# Redesigning a nanobody against FliS

The target is the flagellar protein FliS from Clostridia: MYNQTSNAYQVYRDNEVLMASRGKLLVMLYEGAMKFLRYAQLSIDDKNYEEANKYFQKTQDIISELMVTLNMDFEVSKGLYSLYDYMKYRLVQANIKKDKEMIDEVYKMLSELKETWEKAMTMI

The starting binder is this nanobody, numbered sequentially along its chain: DVQLQASGGGSVQAGGSLRLSCVASQNISSLKYMGWYRQVPGSQRERVALILERYIIYAGSVEGRFTISRDNAKNSIYLQMNNLKPEDSAVYYCRAKKSSIYWGQGTQVTVSS

Predicted structure:
């Protein structure tokens, strides 16, 4: 078995990226959005509203990417689109009010979606 | 009400190491976050390293040199500070959040060139 490459670390990382499933990509996006929401809350605690705005925007960008990738031929995608649209609306309100509880609401929704995908991937 | 007690500060020459400890009066697994801030006279406290759930956050200026860790059994967090530089000199404060934000007393770190 040829398992010896000139850079085994680089080959491993390249292969992992190429073999990433759509489910893994979705989980990574949910995790990224959740991380940025926690960073936004921490920034609000620090009264660093410039940084908070930055992390709100990064979260919004991830949610927009999730919406763009939906195949609207499927009925479940229409429900997901509405949920993502609601999340974007709530995060605008949360940012305006610097309301960490509204952030928690969206965080919980993202966490539930992530867990749903993780569970589905292990059941297949 | 969370009480935080920081220790481990001191004087060290540049390139040296120190380890800070912070003990909480409550189970730290119930805290939303816990970590370290520092302050030089005339400036606001700045974030150094923080454990926020499963995320660890470092200031860019300390990344790779400082390591934060947690021991739930001892209700403690630690900051291992390696390759210390004079600009790391500050009063270091432990911070935690539960329902409110709590601060510990500061511990002085002085790094001489």
């Amino acid at each position: 078995m040829y398992n010896q490459t000139s850079n085994a670390y680089q080959v491993y990382r390249d292969n992992e990226v190429l073999m990433a499933s759509r489910g893994k990509l979705l989980v990574m996006l949910y995790e990224g959005a959740m991380k940025f929401l926690r960073y936004a809350q921490l920034s609000i605690d620090d009264k660093n509203y410039e940084e908070a705005n930055k992390y709100f925007q990064k979260t919004q960008d991830i949610i927009s990417e999730l919406m763009v990738t939906l195949n609207m031929d499927f009925e479940v995608s229409k429900g997901l689109y509405s949920l993502y649209d609601y999340m974007k609306y709530r995060l605008v309100q949360a940012n305006i009010k610097k309301d960490k509880e509204m952030i928690d609401e969206v965080y919980k929704m993202l966490s539930e979606l992530k867990e749903t995908w993780e569970k589905a991937m292990t059941m297949i | 009400d969370v009480q935080l007690q920081a220790s481990g500060g001191g004087s060290v020459q540049a390139g040296g190491s120190l380890r800070l400890s912070c003990v909480a009066s409550q189970n730290i697994s119930s805290l939303k976050y816990m970590g370290w801030y520092r302050q030089v006279p005339g400036s606001q406290r700045e974030r150094v390293a923080l454990i926020l759930e499963r995320y660890i956050i470092y200031a860019g200026s300390v990344e790779g040199r400082f390591t934060i860790s947690r021991d739930n059994a001892k209700n403690s967090i630690y900051l291992q500070m390696n390759n210390l530089k004079p600009e790391d000199s500050a009063v270091y404060y432990c911070r935690a959040k539960k329902s409110s934000i709590y601060w510990g007393q500061g511990t002085q770190v002085t790094v001489s060139s």

Every complex here is a model, and every binding outcome is a prediction rather than a measurement.

## Design 1: I101R

Problem: Is predicted binding lower or higher after I101R?

Solution: Much lower. In the binder's CDR3, I101 rests against target D45. Arginine might seem a natural partner for an aspartate, yet the complex cannot be modeled reliably. Compact nonpolar contact may matter more here than charge. The starting design remains the current lead.

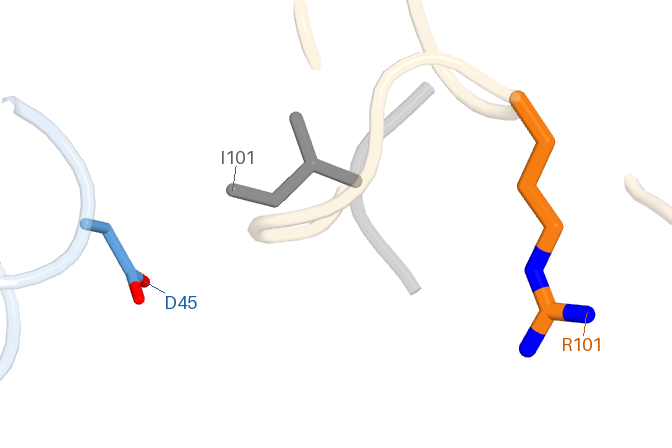
I101R overlaid on the earlier pose beside target D45, with the old side chain gray, the new one orange and target residues blue. Dashes in these pictures mark polar contacts in a single prediction; the discussion ignores those that don't recur across predictions.

## Design 2: L52I

Problem: Is the nanobody a worse predicted binder than the current lead after L52I?

Solution: Yes, far worse. CDR2 residue L52 lies against target R38, whereas the isoleucine design finds no convincing pose. Branching closer to the backbone may spoil the fit, and we keep leucine.

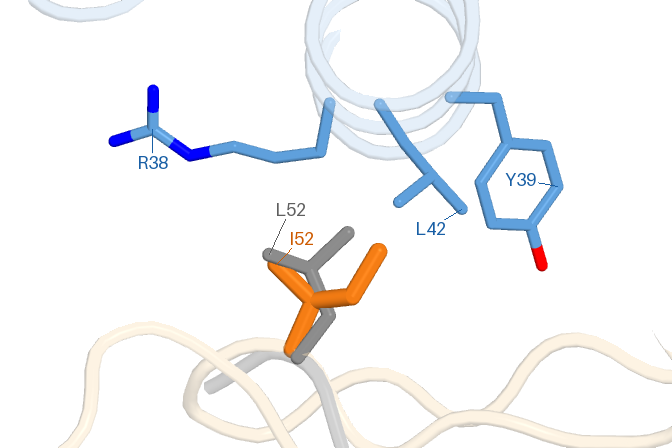
L52I with target R38, Y39 and L42.

## Design 3: Y33V

Problem: Does Y33V improve modeled binding?

Solution: No, it makes it much worse. Y33, in CDR1, touches target L42 and D45 and hydrogen-bonds to D45. Valine has neither the reach nor the hydroxyl, which may explain why its placement on the target is uncertain. Tyrosine stays.

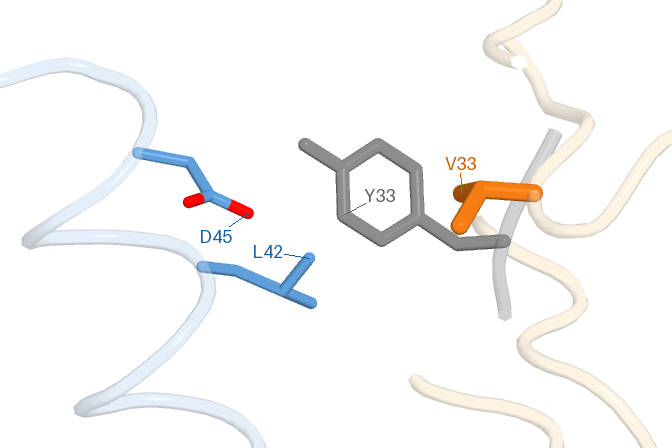
Y33V with target L42 and D45.

## Design 4: K97H

Problem: What happens to predicted binding if we go with K97H?

Solution: It gets far weaker. K97, in CDR3, lies against target D45 and forms a salt bridge with it, despite the nearby positive charge of target K100. Shorter and mostly neutral, histidine is probably a poor substitute. No dependable pose emerges, so we discard it.

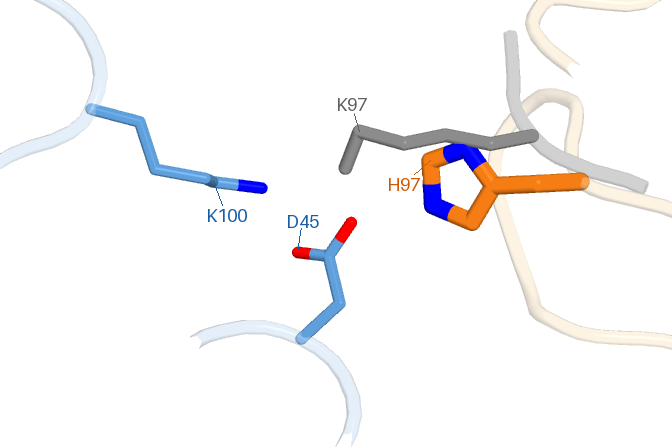
K97H with target D45 and K100.

## Design 5: R54L

Problem: How would R54L change the modeled interaction?

Solution: It would weaken it greatly. CDR2 residue R54 sits near the similarly charged target K114, so leucine should remove a repulsion. Instead, the binding mode becomes unclear. The contacts do not explain this, and we keep arginine.

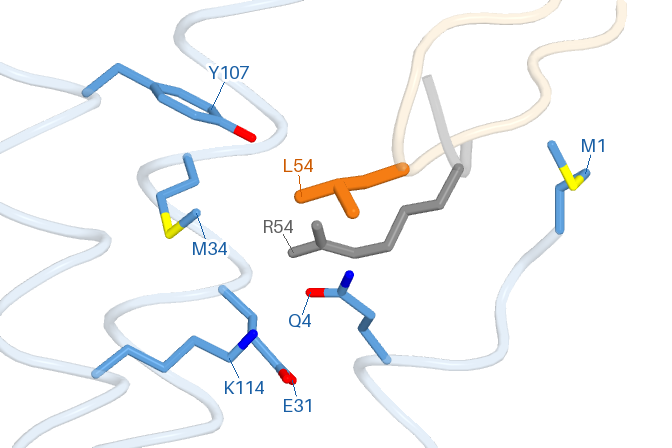
R54L with nearby target residues, including E31, M34, Y107 and K114.

## Design 6: I101T

Problem: Relative to the current lead, is I101T predicted to bind more tightly or more loosely?

Solution: Far more loosely. Threonine branches like isoleucine but is smaller and polar, and the model no longer places the binder reliably. As with arginine, losing isoleucine's nonpolar surface against target D45 may be the cause. I101 stays.

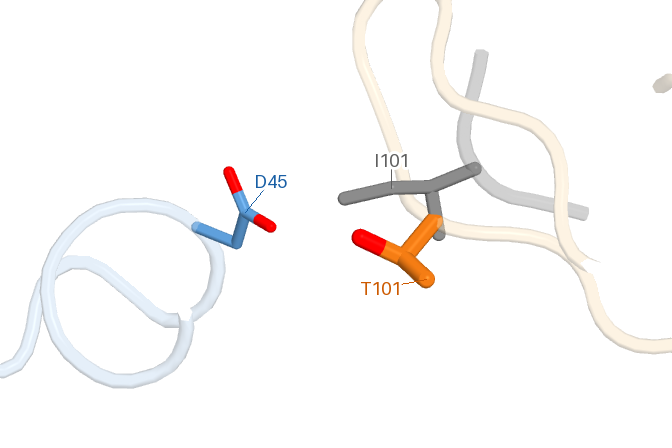
I101T beside target D45.

## Design 7: L50P+K97I

Problem: Is computed binding lower or higher after L50P+K97I?

Solution: Much lower. In the current lead, CDR2 residue L50 touches target L42, and K97 pairs with target D45. Proline could distort the backbone, while isoleucine cannot form a salt bridge. Either might account for the uncertain pose, and neither is kept.

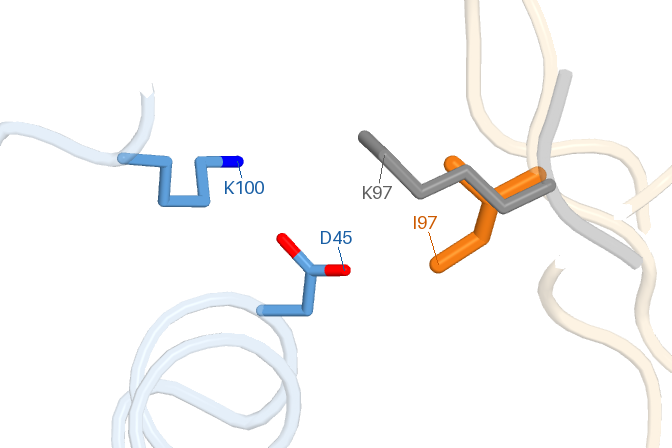
K97I overlaid on the earlier pose, with target D45 and K100.

## Design 8: Y33F+R95K

Problem: Is Y33F+R95K expected to bind worse than the current lead?

Solution: Yes, far worse, with no trustworthy pose. Phenylalanine lacks the hydroxyl that Y33 offers target D45. In CDR3, R95 hydrogen-bonds to the backbone of target D45 and pairs with target D46, an arrangement lysine may struggle to reproduce. We cannot separate the effects, and we drop both replacements.

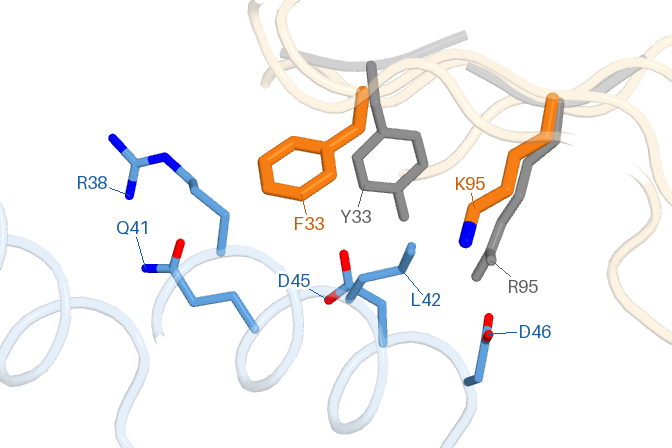
Y33F+R95K overlaid on the earlier pose, with target residues including L42, D45 and D46.

## Design 9: Y33L

Problem: Does Y33L improve predicted binding?

Solution: No, it makes it much worse, and the binder's position is again unresolved. Leucine could suit target L42 but cannot hydrogen-bond to target D45. Valine and phenylalanine share that limitation, suggesting that the hydroxyl matters. We retain Y33.

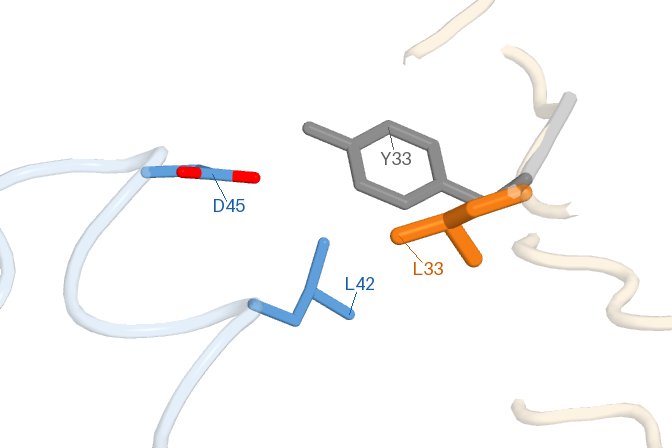
Y33L with target L42 and D45.

## Design 10: L52W

Problem: What happens to modeled binding if we go with L52W?

Solution: It improves. Where leucine touches only target R38, tryptophan also covers Q41 and L42. Its broad ring probably spans this helical surface in a way that neither leucine nor isoleucine can. Binder Y55 also gains contact with target Y107, although binder R47 stops leaning on target L42, and binder E53 on target R38. This becomes the current lead.

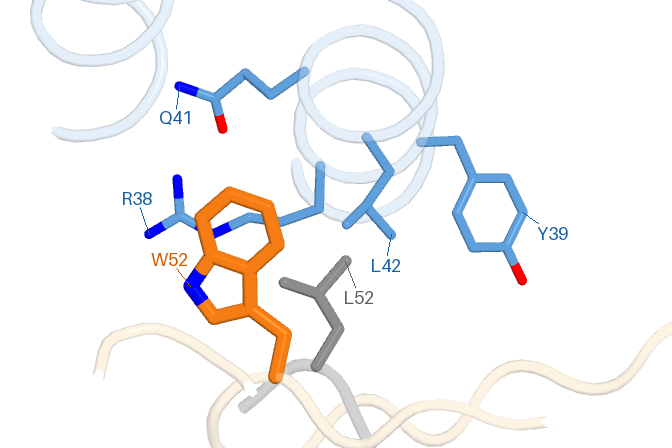
L52W with target R38, Y39, Q41 and L42.

## Design 11: I57P

Problem: How would I57P change the predicted interaction?

Solution: It would strengthen it. Both isoleucine and proline at this CDR2 position rest against target Y39, so the contacts alone do not explain the gain. A ring may simply sit better against tyrosine. P57 joins W52 in the current lead.

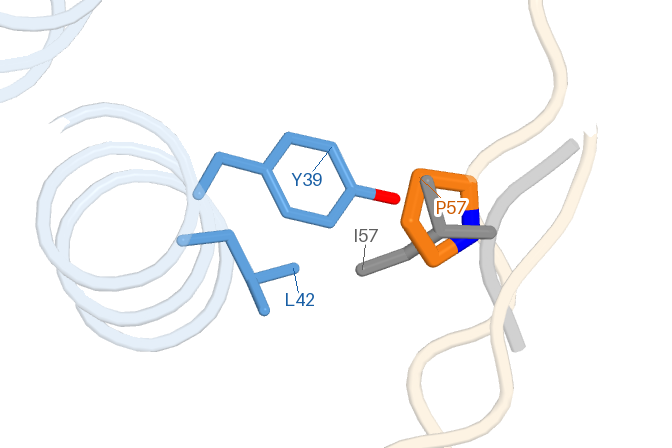
I57P with target Y39 and L42.

## Design 12: R95Y

Problem: Is R95Y a tighter or looser predicted binder than the current lead?

Solution: Far looser. Arginine engages the backbone of target D45 and the charge of D46, while tyrosine makes no lasting contact. Salt bridges also vanish from binder E53 to target R38, binder R54 to target E31, and binder K97 to target D45. R95 appears to anchor the wider interface, so it stays.

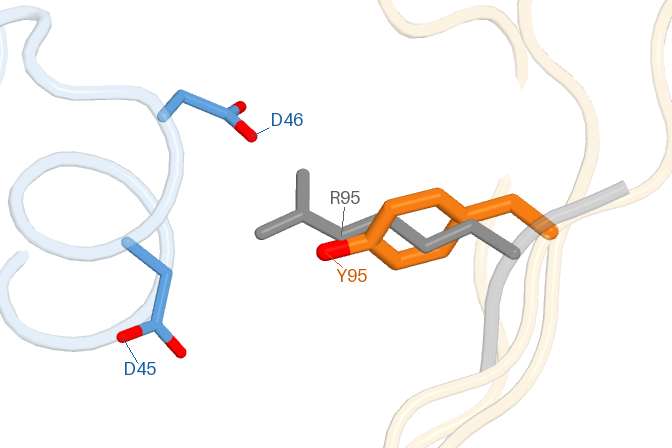
R95Y with target D45 and D46.

## Design 13: Y33M+R54E

Problem: Is predicted binding lower or higher after Y33M+R54E?

Solution: Much lower, and no credible pose remains. Methionine gives up Y33's hydrogen bond to target D45. In the current lead, R54 pairs with target E31, which glutamate would be expected to repel, whatever its attraction to target K114. Either replacement could be responsible, and we keep neither.

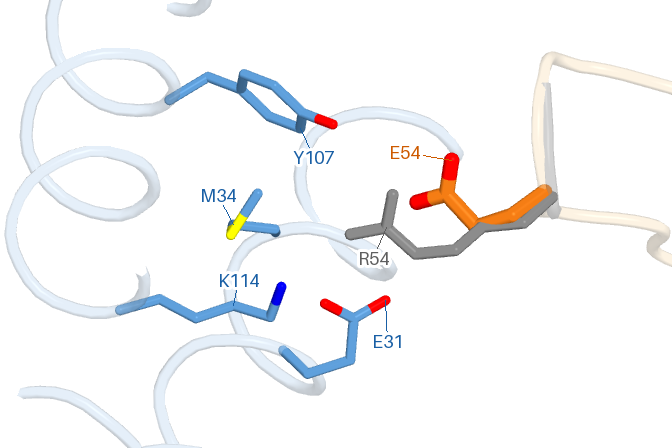
R54E overlaid on the earlier pose, with target E31, M34, Y107 and K114.

## Design 14: Y55R

Problem: Does the binder do worse than the current lead in the model after Y55R?

Solution: Yes, far worse. The binder's Y55, in CDR2, hydrogen-bonds to target E31 and Y107 and nestles against K35, R38 and Y107. Arginine holds no steady contact, perhaps because K35 and R38 repel it.

Elsewhere, binder R47 regains target L42 but loses its salt bridge to E51. Binder Y37 no longer presses against target D46, and binder R54 separates from target E31. We keep tyrosine.

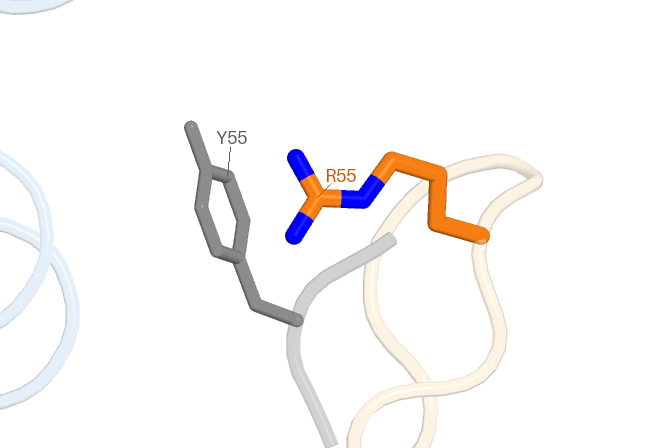
Y55R with the old binder overlaid on the new pose, where no target residue is near enough to draw.

## Design 15: L50A+P57W

Problem: Does L50A+P57W improve predicted binding?

Solution: Yes. Alanine preserves the contact with target L42, while tryptophan keeps the contact with target Y39 and adds a hydrogen bond to the target's Y55. Framework residue R47 now lies against target L42 and hydrogen-bonds to its backbone, possibly using room freed by alanine.

The binder's own Y55 gains contact with target M34 but loses its hydrogen bond to Y107, and binder K97 loses its salt bridge to target D45. Neither replacement can be credited alone, and both enter the current lead.

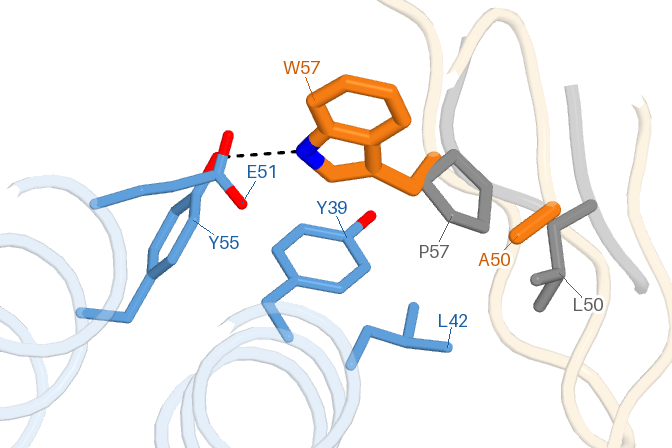
L50A+P57W with target Y39, L42, E51 and Y55.

## Design 16: A50R

Problem: What happens to computed binding if we go with A50R?

Solution: It gets far weaker. R50 still touches target L42 and adds a salt bridge to D46, while binder Y33 and R47 gain contact with target D45 and D46, respectively. However, R47 loses its own salt bridge to D46 and its hold on L42, including the backbone hydrogen bond. The new arginine seems to displace a better-placed one, so alanine stays.

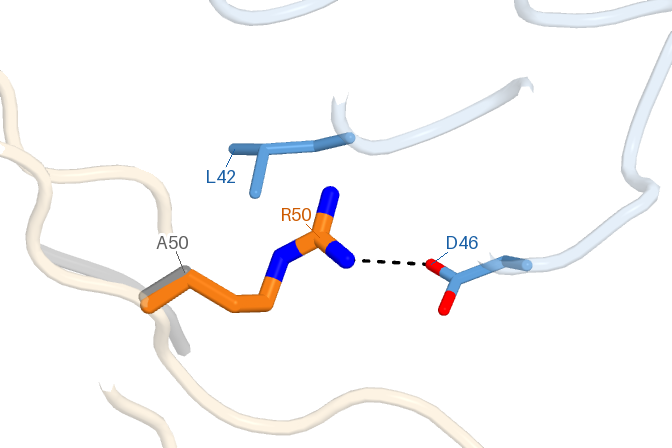
A50R with target L42 and D46.

## The resulting binder

Design 15 is the best overall. It carries L50A+L52W+I57W relative to the start and is predicted to bind far better, with a confidently modeled interface.

Its sequence is: DVQLQASGGGSVQAGGSLRLSCVASQNISSLKYMGWYRQVPGSQRERVAAIWERYIWYAGSVEGRFTISRDNAKNSIYLQMNNLKPEDSAVYYCRAKKSSIYWGQGTQVTVSS

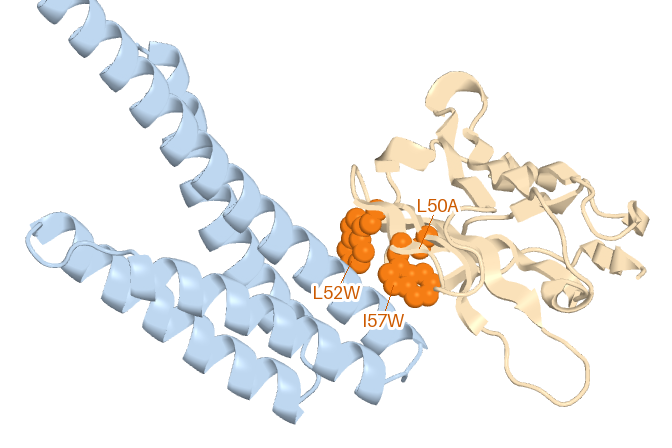
The final complex, with the target pale blue, the binder pale orange and side chains that differ from the start as orange spheres.

## What FliS wants from a binder

The predictions favor aromatic side chains along the target's helical face. Binder W52 covers target R38, Q41 and L42, binder Y55 meets target E31, M34, K35 and R38, and binder W57 rests on target Y39. A small residue at binder position 50 suits target L42, though alanine is only tried alongside W57.

They also favor precisely placed polar partners for the target's acids: binder Y33 for D45, binder Y37, R47 and R95 for D46, and binder R54 for E31. Nonpolar I101 is preferred against target D45, and K97 is worth retaining even without its salt bridge.

The models argue against removing the tyrosine at binder position 33, branching near the backbone at 52, or introducing arginine at 50, 55 or 101. Even beside an acidic patch, an added positive charge can cost more than it brings.